A tryptophan on a β-strand lay at the centre of the site considered here, on a (2Fe-2S)-binding protein from Planctomycetota, possibly one domain of a longer chain. The binder was a nanobody. All structures and outcomes described are computational predictions, and none has been checked by experiment.

Target sequence: MTTLVEVRFLPVDRRAWLTPGSTLLEAGAAAGVEIVTGCTRGMCGTDPVRVREGHEGLRGPAEHERGTLDRMGLGPEWRLACSARVERGPVVVEVGAF

Starting nanobody: DVQLVESGGGLVQPGGSLRLSCAASGRISSNNYIGWFRQAPGKAREFVVAIYRGGVLYDAVSLEGRFTISRDNAKNTVYLQINSLRPEDTAVYYCASLRATPTPGGPVLVDDAYWGQGTLVTVSS

Folding the sequences together gives this model.
């Protein structure tokens, strides 16, 4: 039996139940939630989401992720969706706040 | 189209047990799960447990094995056995059709837009 973790995406208010270790970006894609990335052909690694609840359930930001967020002027409640892996839930994130 | 009808709710004393049923009618896709959810008064609906036709199970960590799910494929019915009931288990219980999307991190379950009407479970002295 595998225990699933709940992620809730705001403001669209959609939910996904995922295996621990999945990224917020993967969960969003499965739930049909568009997470706008700042990564275009000339830019990389910028898909910020605002964590409203459950920060402690996310695998911590690696130094590269923290550095990218710092360059964007984003505080500790922010994570990059492509790097933020969910280990415990529930986690509530706000998409499109940036 | 799929219809889901829950039954078996009622009033129980703490420590008691209930068996809920979710009868499905219509065509259910081969990649679907049936999941149980509950919504306590004034709270958001929360995931309880899900079962696949082939027997793969998922649950919420907070339930600690008090909930047992089973499926009778011949009757197209899913059962939720709830044991050692507590007042905090009081809620409307819904069943829903879920689909799984594979990801590199594992499957992600999302609702498939088919929900039952709900059955009320009240745990009270």

Numbering is sequential along each chain; residues cited from Met1 to Ala31 are the target's, and all higher numbers the nanobody's. Initially, the tryptophan, Trp17, lay against framework residues Phe37 and Phe47. CDR2 followed the target's N-terminal segment, Met1 to Leu4, while CDR3 paired with the Trp17 strand and reached the helix bearing Glu26 to Ala31. Each variant was built on, and compared with, the incumbent, the best design up to that point.

Asp59Tyr/Leu109Tyr was expected to reduce affinity. Tyr109 in CDR3 kept the leucine's contacts and added packing on Trp17, as did Asp111. In CDR2, however, Tyr59 gave up the aspartate's packing on Met1 and hydrogen bonds to Thr3 and Leu4, and Leu57 lost its backbone bond to Thr2. The losses probably outweighed the added aromatic contact.

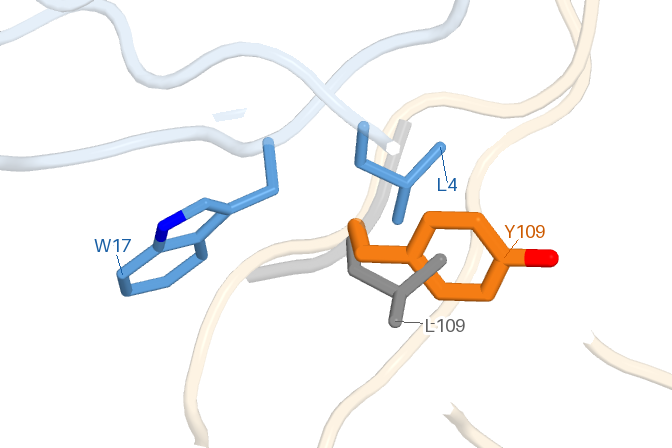
Leu109Tyr beside target Leu4 and Trp17, with the old side chain gray, the new one orange and target residues blue. Here and below, any dashes link polar atoms that lie close in one sampled model; some don't hold up in repeat predictions, and the text doesn't count them.

For Leu57Met/Gly106Glu, a large reduction in affinity was expected, and the complex could not be modelled reliably. Leu57 had rested on Met1 and paired with Thr2, whereas Gly106 only grazed Thr19 and Ser22. Replacing glycine restricts the backbone, which may have distorted CDR3.

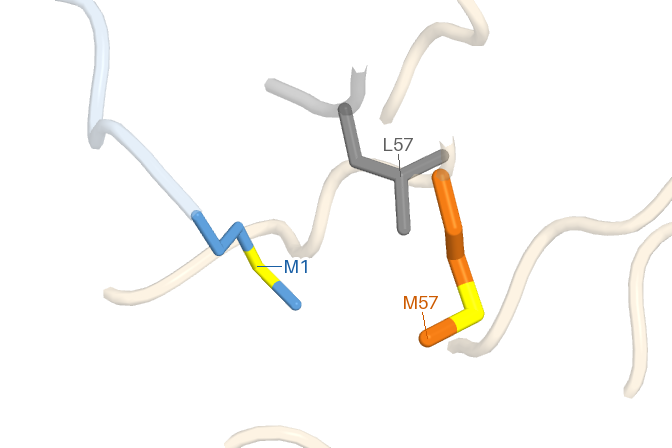
Leu57Met near target Met1, overlaid on the incumbent's pose.

Arg99Leu/Val110Phe was expected to reduce affinity sharply. No dependable binding mode emerged. Arg99 had been marginal, but Val110 had fitted against Ala16 and Ala31, where a phenyl ring may have lacked room.

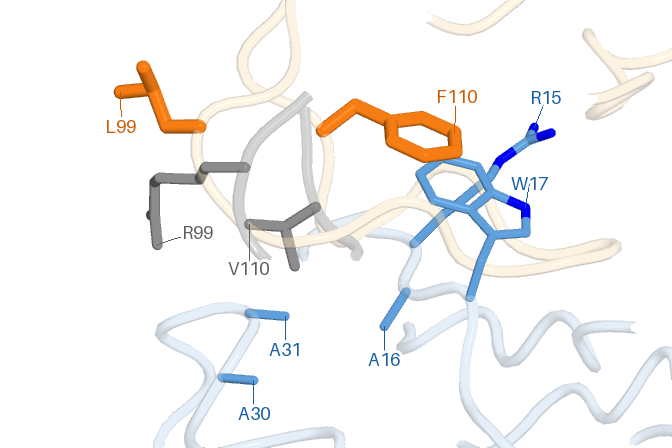
Val110Phe and Arg99Leu near target Ala16, Ala30 and Ala31, overlaid on the incumbent's pose.

A steep fall in expected affinity accompanied Tyr58Leu/Pro104Tyr, whose placement was uncertain. Tyr58 had covered Thr2 and Leu4, and Pro104 had leaned on Glu26. Losing the proline's rigidity could have unsettled CDR3, although neither mutation was examined alone.

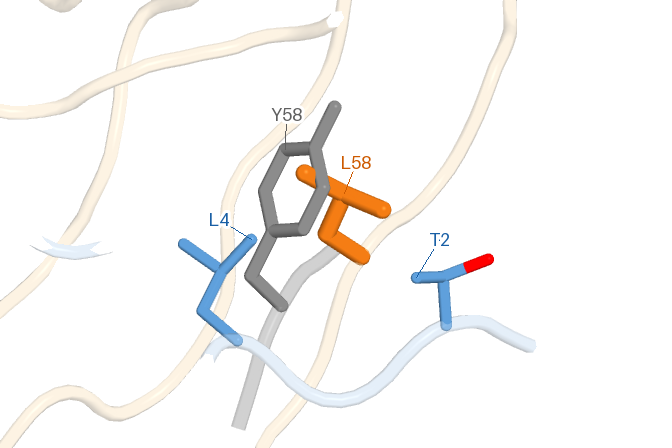
Tyr58Leu beside target Thr2 and Leu4.

Leu109Pro alone was expected to reduce affinity greatly, leaving no credible pose. Leu109 had packed on Leu4 and hydrogen-bonded to the backbone of Trp17. Proline has no amide hydrogen and suits strand pairing poorly, a likely explanation.

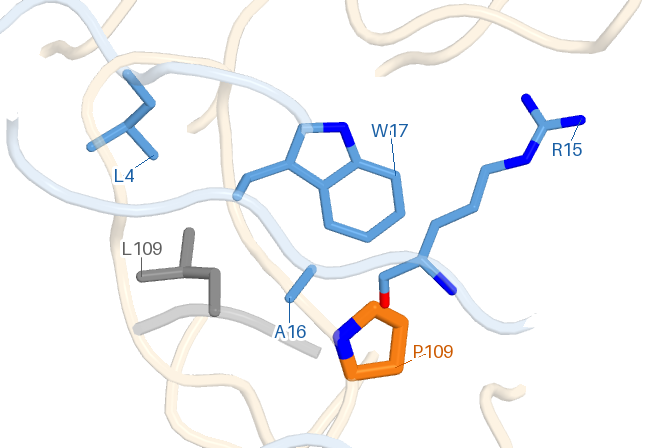
Leu109Pro near target Leu4 and Trp17, overlaid on the incumbent's pose.

With Leu109Trp/Val110Met, affinity was expected to drop considerably. Trp109 preserved the leucine's packing and backbone bond, while Met110 stayed on Ala31 but exchanged Ala16 for Arg14. The longer side chain may have fitted less snugly, though this modest shift hardly explains so large an effect.

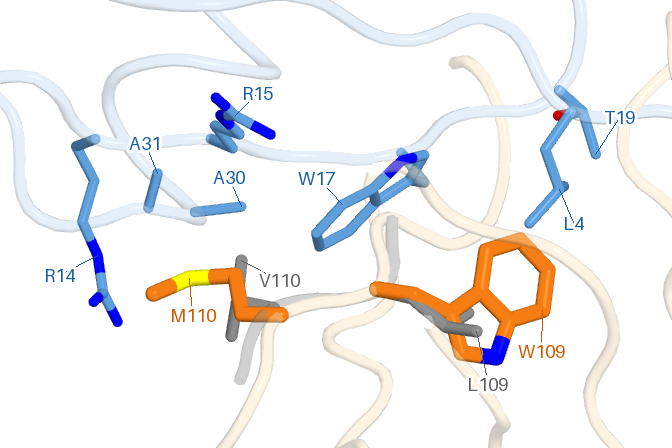
Val110Met and Leu109Trp with target Leu4, Arg14, Trp17 and Ala31.

Tyr58Leu/Val110Trp was also expected to reduce affinity severely, and gave no trustworthy complex. It removed the ring lying on Thr2 and Leu4 and put an indole where valine had met Ala16 and Ala31. Crowding at position 110 was again plausible, but could not be separated from the CDR2 mutation.

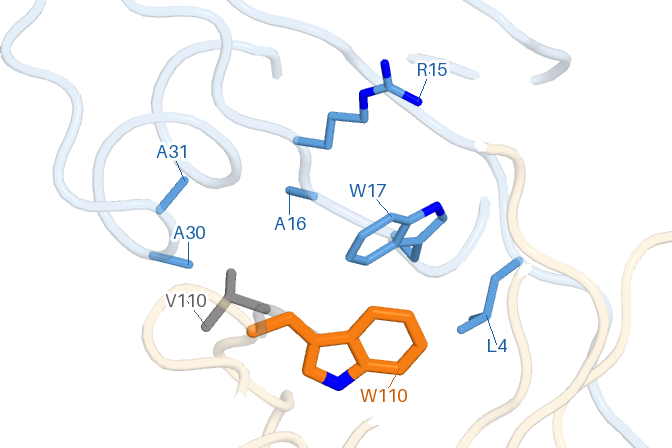
Val110Trp near target Ala16 and Ala31, overlaid on the incumbent's pose.

Much lower affinity was expected of Thr101Pro/Pro104Ile, which had no well-defined pose. Thr101 and Pro104 had touched the helix at Ala30 and Glu26, respectively. Relocating a proline probably altered the loop shape that presented them.

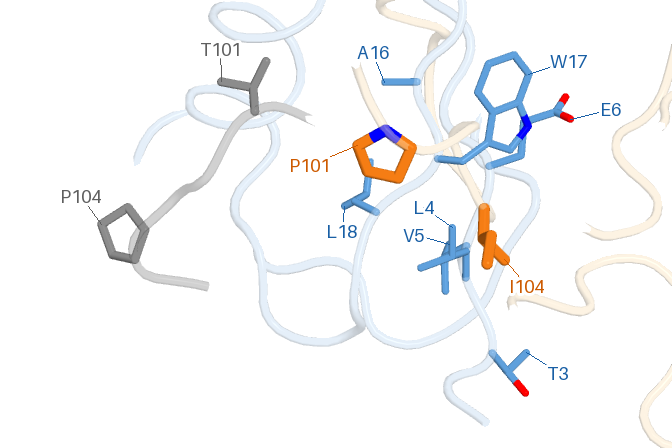
Thr101Pro and Pro104Ile with target Leu4, Trp17 and Leu18, overlaid on the incumbent's pose.

Asp59His/Val108Tyr was expected to reduce affinity markedly, and could not be positioned with confidence. Histidine may have disrupted the aspartate's bonds to Thr3 and Leu4, or tyrosine may have overfilled the valine's niche between Leu18 and Ala30.

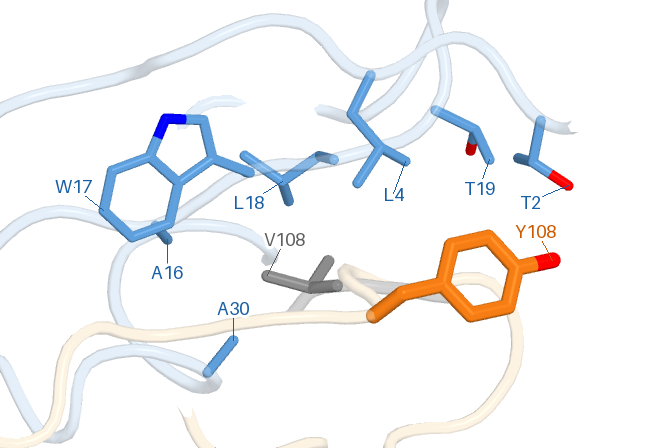
Val108Tyr with target Trp17, Leu18 and Ala30.

The expectation for Asp59Asn/Pro107Glu was a major loss of affinity, with no reliable binding geometry. Asparagine preserved the size of the residue bonded to Thr3 but removed its charge, while glutamate introduced a charge where Pro107 had lain on Thr19. Either could have been responsible.

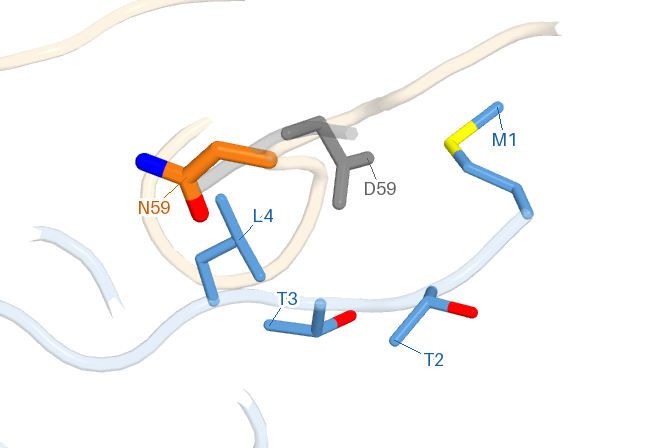
Asp59Asn near target Met1 to Leu4, overlaid on the incumbent's pose.

Pro107Arg by itself was expected to reduce affinity substantially and left the pose unresolved. Together with the glutamate variant, this suggested that a long, charged side chain was a poor substitute for a compact, nonpolar one beside Thr19.

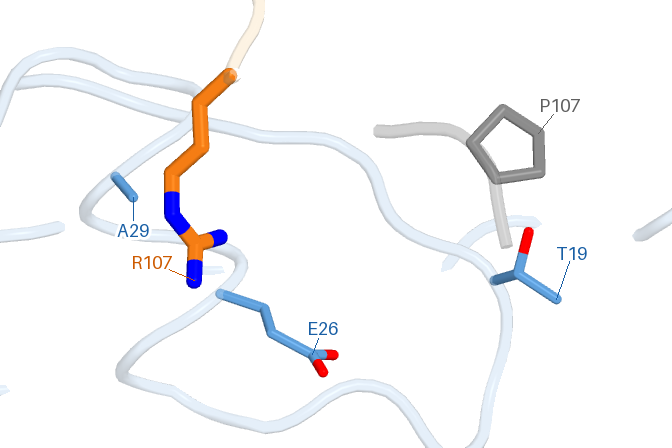
Pro107Arg near target Thr19 and Glu26, overlaid on the incumbent's pose.

Thr103Val was expected to enhance affinity, and became the incumbent. Valine packed on Glu26 as threonine had, while Gly105 lost its backbone hydrogen bond to Ser22. The contacts did not explain the gain; exchanging a hydroxyl for a methyl may have made burial less costly.

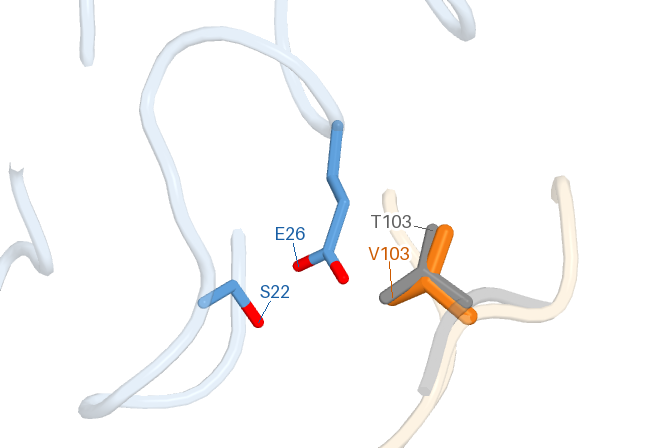
Thr103Val beside target Ser22 and Glu26.

Val103Ile/Val108Pro was expected to reduce affinity heavily, and no convincing pose was found. Isoleucine only slightly enlarged the residue on Glu26. Proline was the likelier cause, since it replaced the valine on Leu18 and Ala30 and constrained the backbone next to the strand pairing.

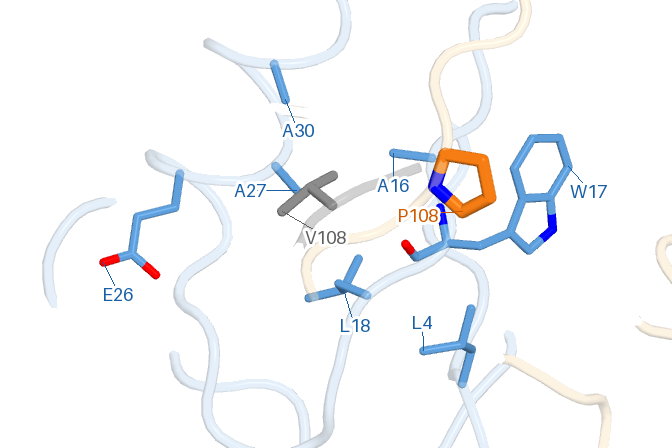
Val108Pro near target Leu18 and Ala30, overlaid on the incumbent's pose.

For Leu57Ala/Val108Ile, enhanced affinity was expected, and both mutations were carried forward. Ala57 still touched Met1 but lost the backbone bond to Thr2. Ile108 retained Leu18 and Ala30 and extended to Glu26 and Ala27, suggesting that its extra carbon filled space between strand and helix, although its contribution was not isolated.

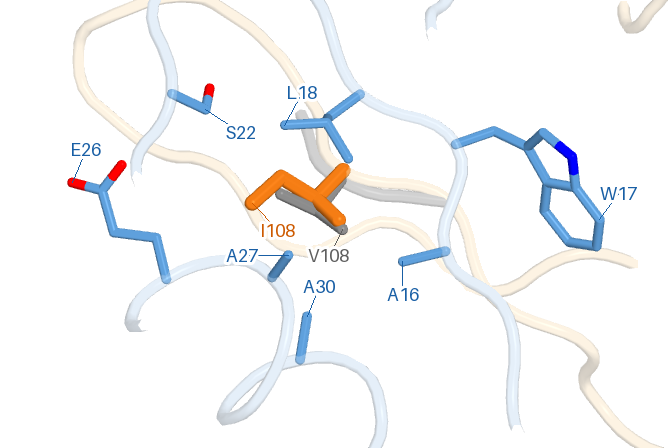
Val108Ile among target Leu18, Glu26, Ala27 and Ala30.

Tyr58Ala/Pro107Val was expected to enhance affinity and replaced the incumbent. Ala58 kept Leu4 but released Thr2, with which Ala57 regained its backbone bond; Val103 ceased packing on Glu26. Pro107 had by then only brushed the target, whereas Val107 hydrogen-bonded through its backbone to Thr19. Supplying an amide hydrogen plausibly extended the pairing, but arginine and glutamate had offered one too, so valine's compact, strand-favoring side chain may also have mattered.

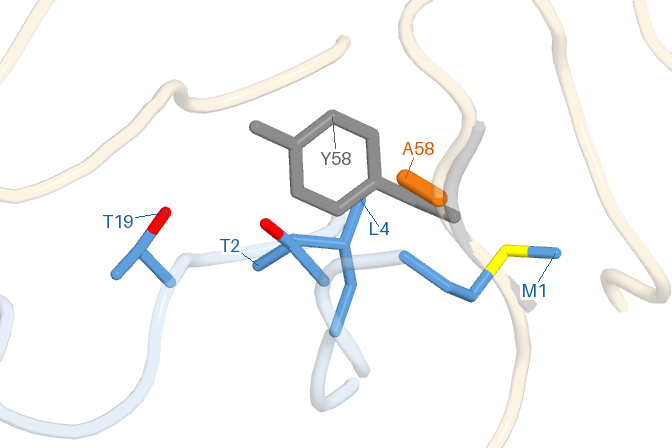
Tyr58Ala with target Met1, Thr2 and Leu4.

Leu98Pro/Arg99Ser was expected to reduce affinity strongly. Leu98 had only skimmed Trp17, but Arg99 in this incumbent hydrogen-bonded to the backbone of Ala30. Neither replacement held a steady contact. Serine was presumably too short to reach the helix, and proline may have bent the base of CDR3.

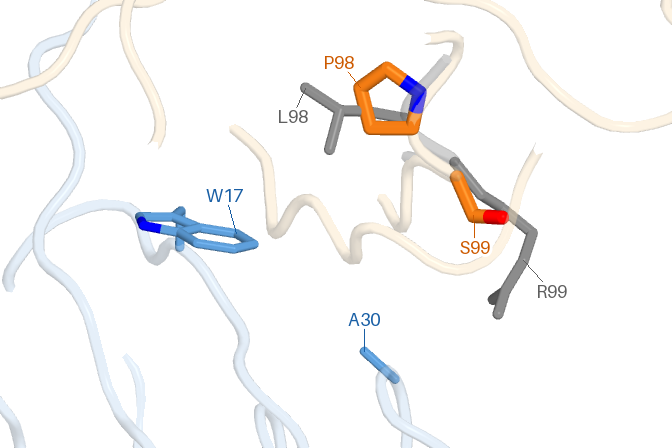
Arg99Ser and Leu98Pro with target Trp17 and Ala30.

Reduced affinity was expected for Val103Ser/Asp111Ile. At two previously peripheral positions, Ser103 gained a hydrogen bond to Ser22 and Ile111 packed on Trp17; Ala60 also met Leu4 and Trp17. However, Val61 left Thr3 and Arg99 lost its bond to Ala30, so the new contacts apparently did not compensate for those displaced.

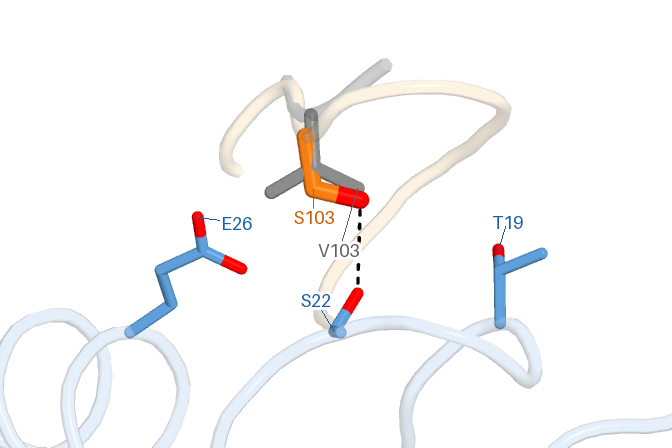
Val103Ser near target Thr19, Ser22 and Glu26.

The best design overall therefore carried Leu57Ala/Tyr58Ala/Thr103Val/Pro107Val/Val108Ile. Its interface was modelled with confidence, and it was expected to enhance affinity greatly over the starting nanobody.

Final nanobody: DVQLVESGGGLVQPGGSLRLSCAASGRISSNNYIGWFRQAPGKAREFVVAIYRGGVAADAVSLEGRFTISRDNAKNTVYLQINSLRPEDTAVYYCASLRATPVPGGVILVDDAYWGQGTLVTVSS

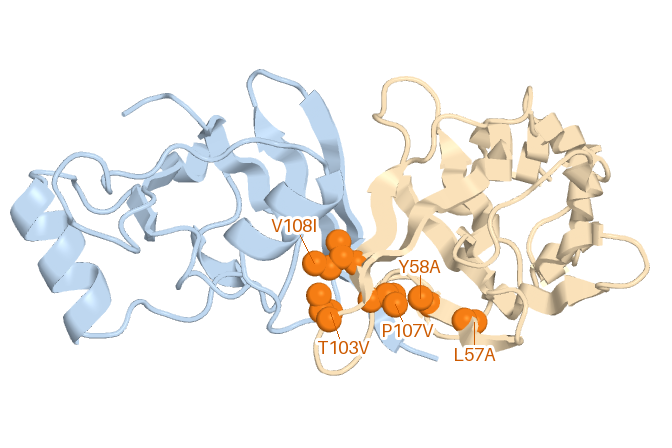
The final complex, with the target pale blue, the binder pale orange and side chains that differ from the start as orange spheres.

On this target, the predictions favored backbone pairing along two stretches: binder residues 57 and 59 with Thr2 and Leu4, and residues 107 and 109 with Thr19 and Trp17. Between them, Phe37, Phe47 and Leu109 covered the hydrophobic patch of Trp17 and Leu4, while Arg45 bonded through its backbone contact with Arg15. The preferred side chains were mostly modest and nonpolar: alanine at 57 and 58, valine at 103 and 107, isoleucine at 108 between Leu18 and the helix, and valine at 110 against the target's alanines. Asp59 and Arg99 supplied hydrogen bonds to Thr3 and Ala30 and were best retained.

The predictions disfavored new prolines in CDR3, especially at 109, long charged residues at 107, bulky residues at 108 and 110, and replacement of Pro104 or Gly106, though most of these judgments rested on paired mutations. Extra packing on Trp17 brought no predicted benefit when established contacts were lost with it.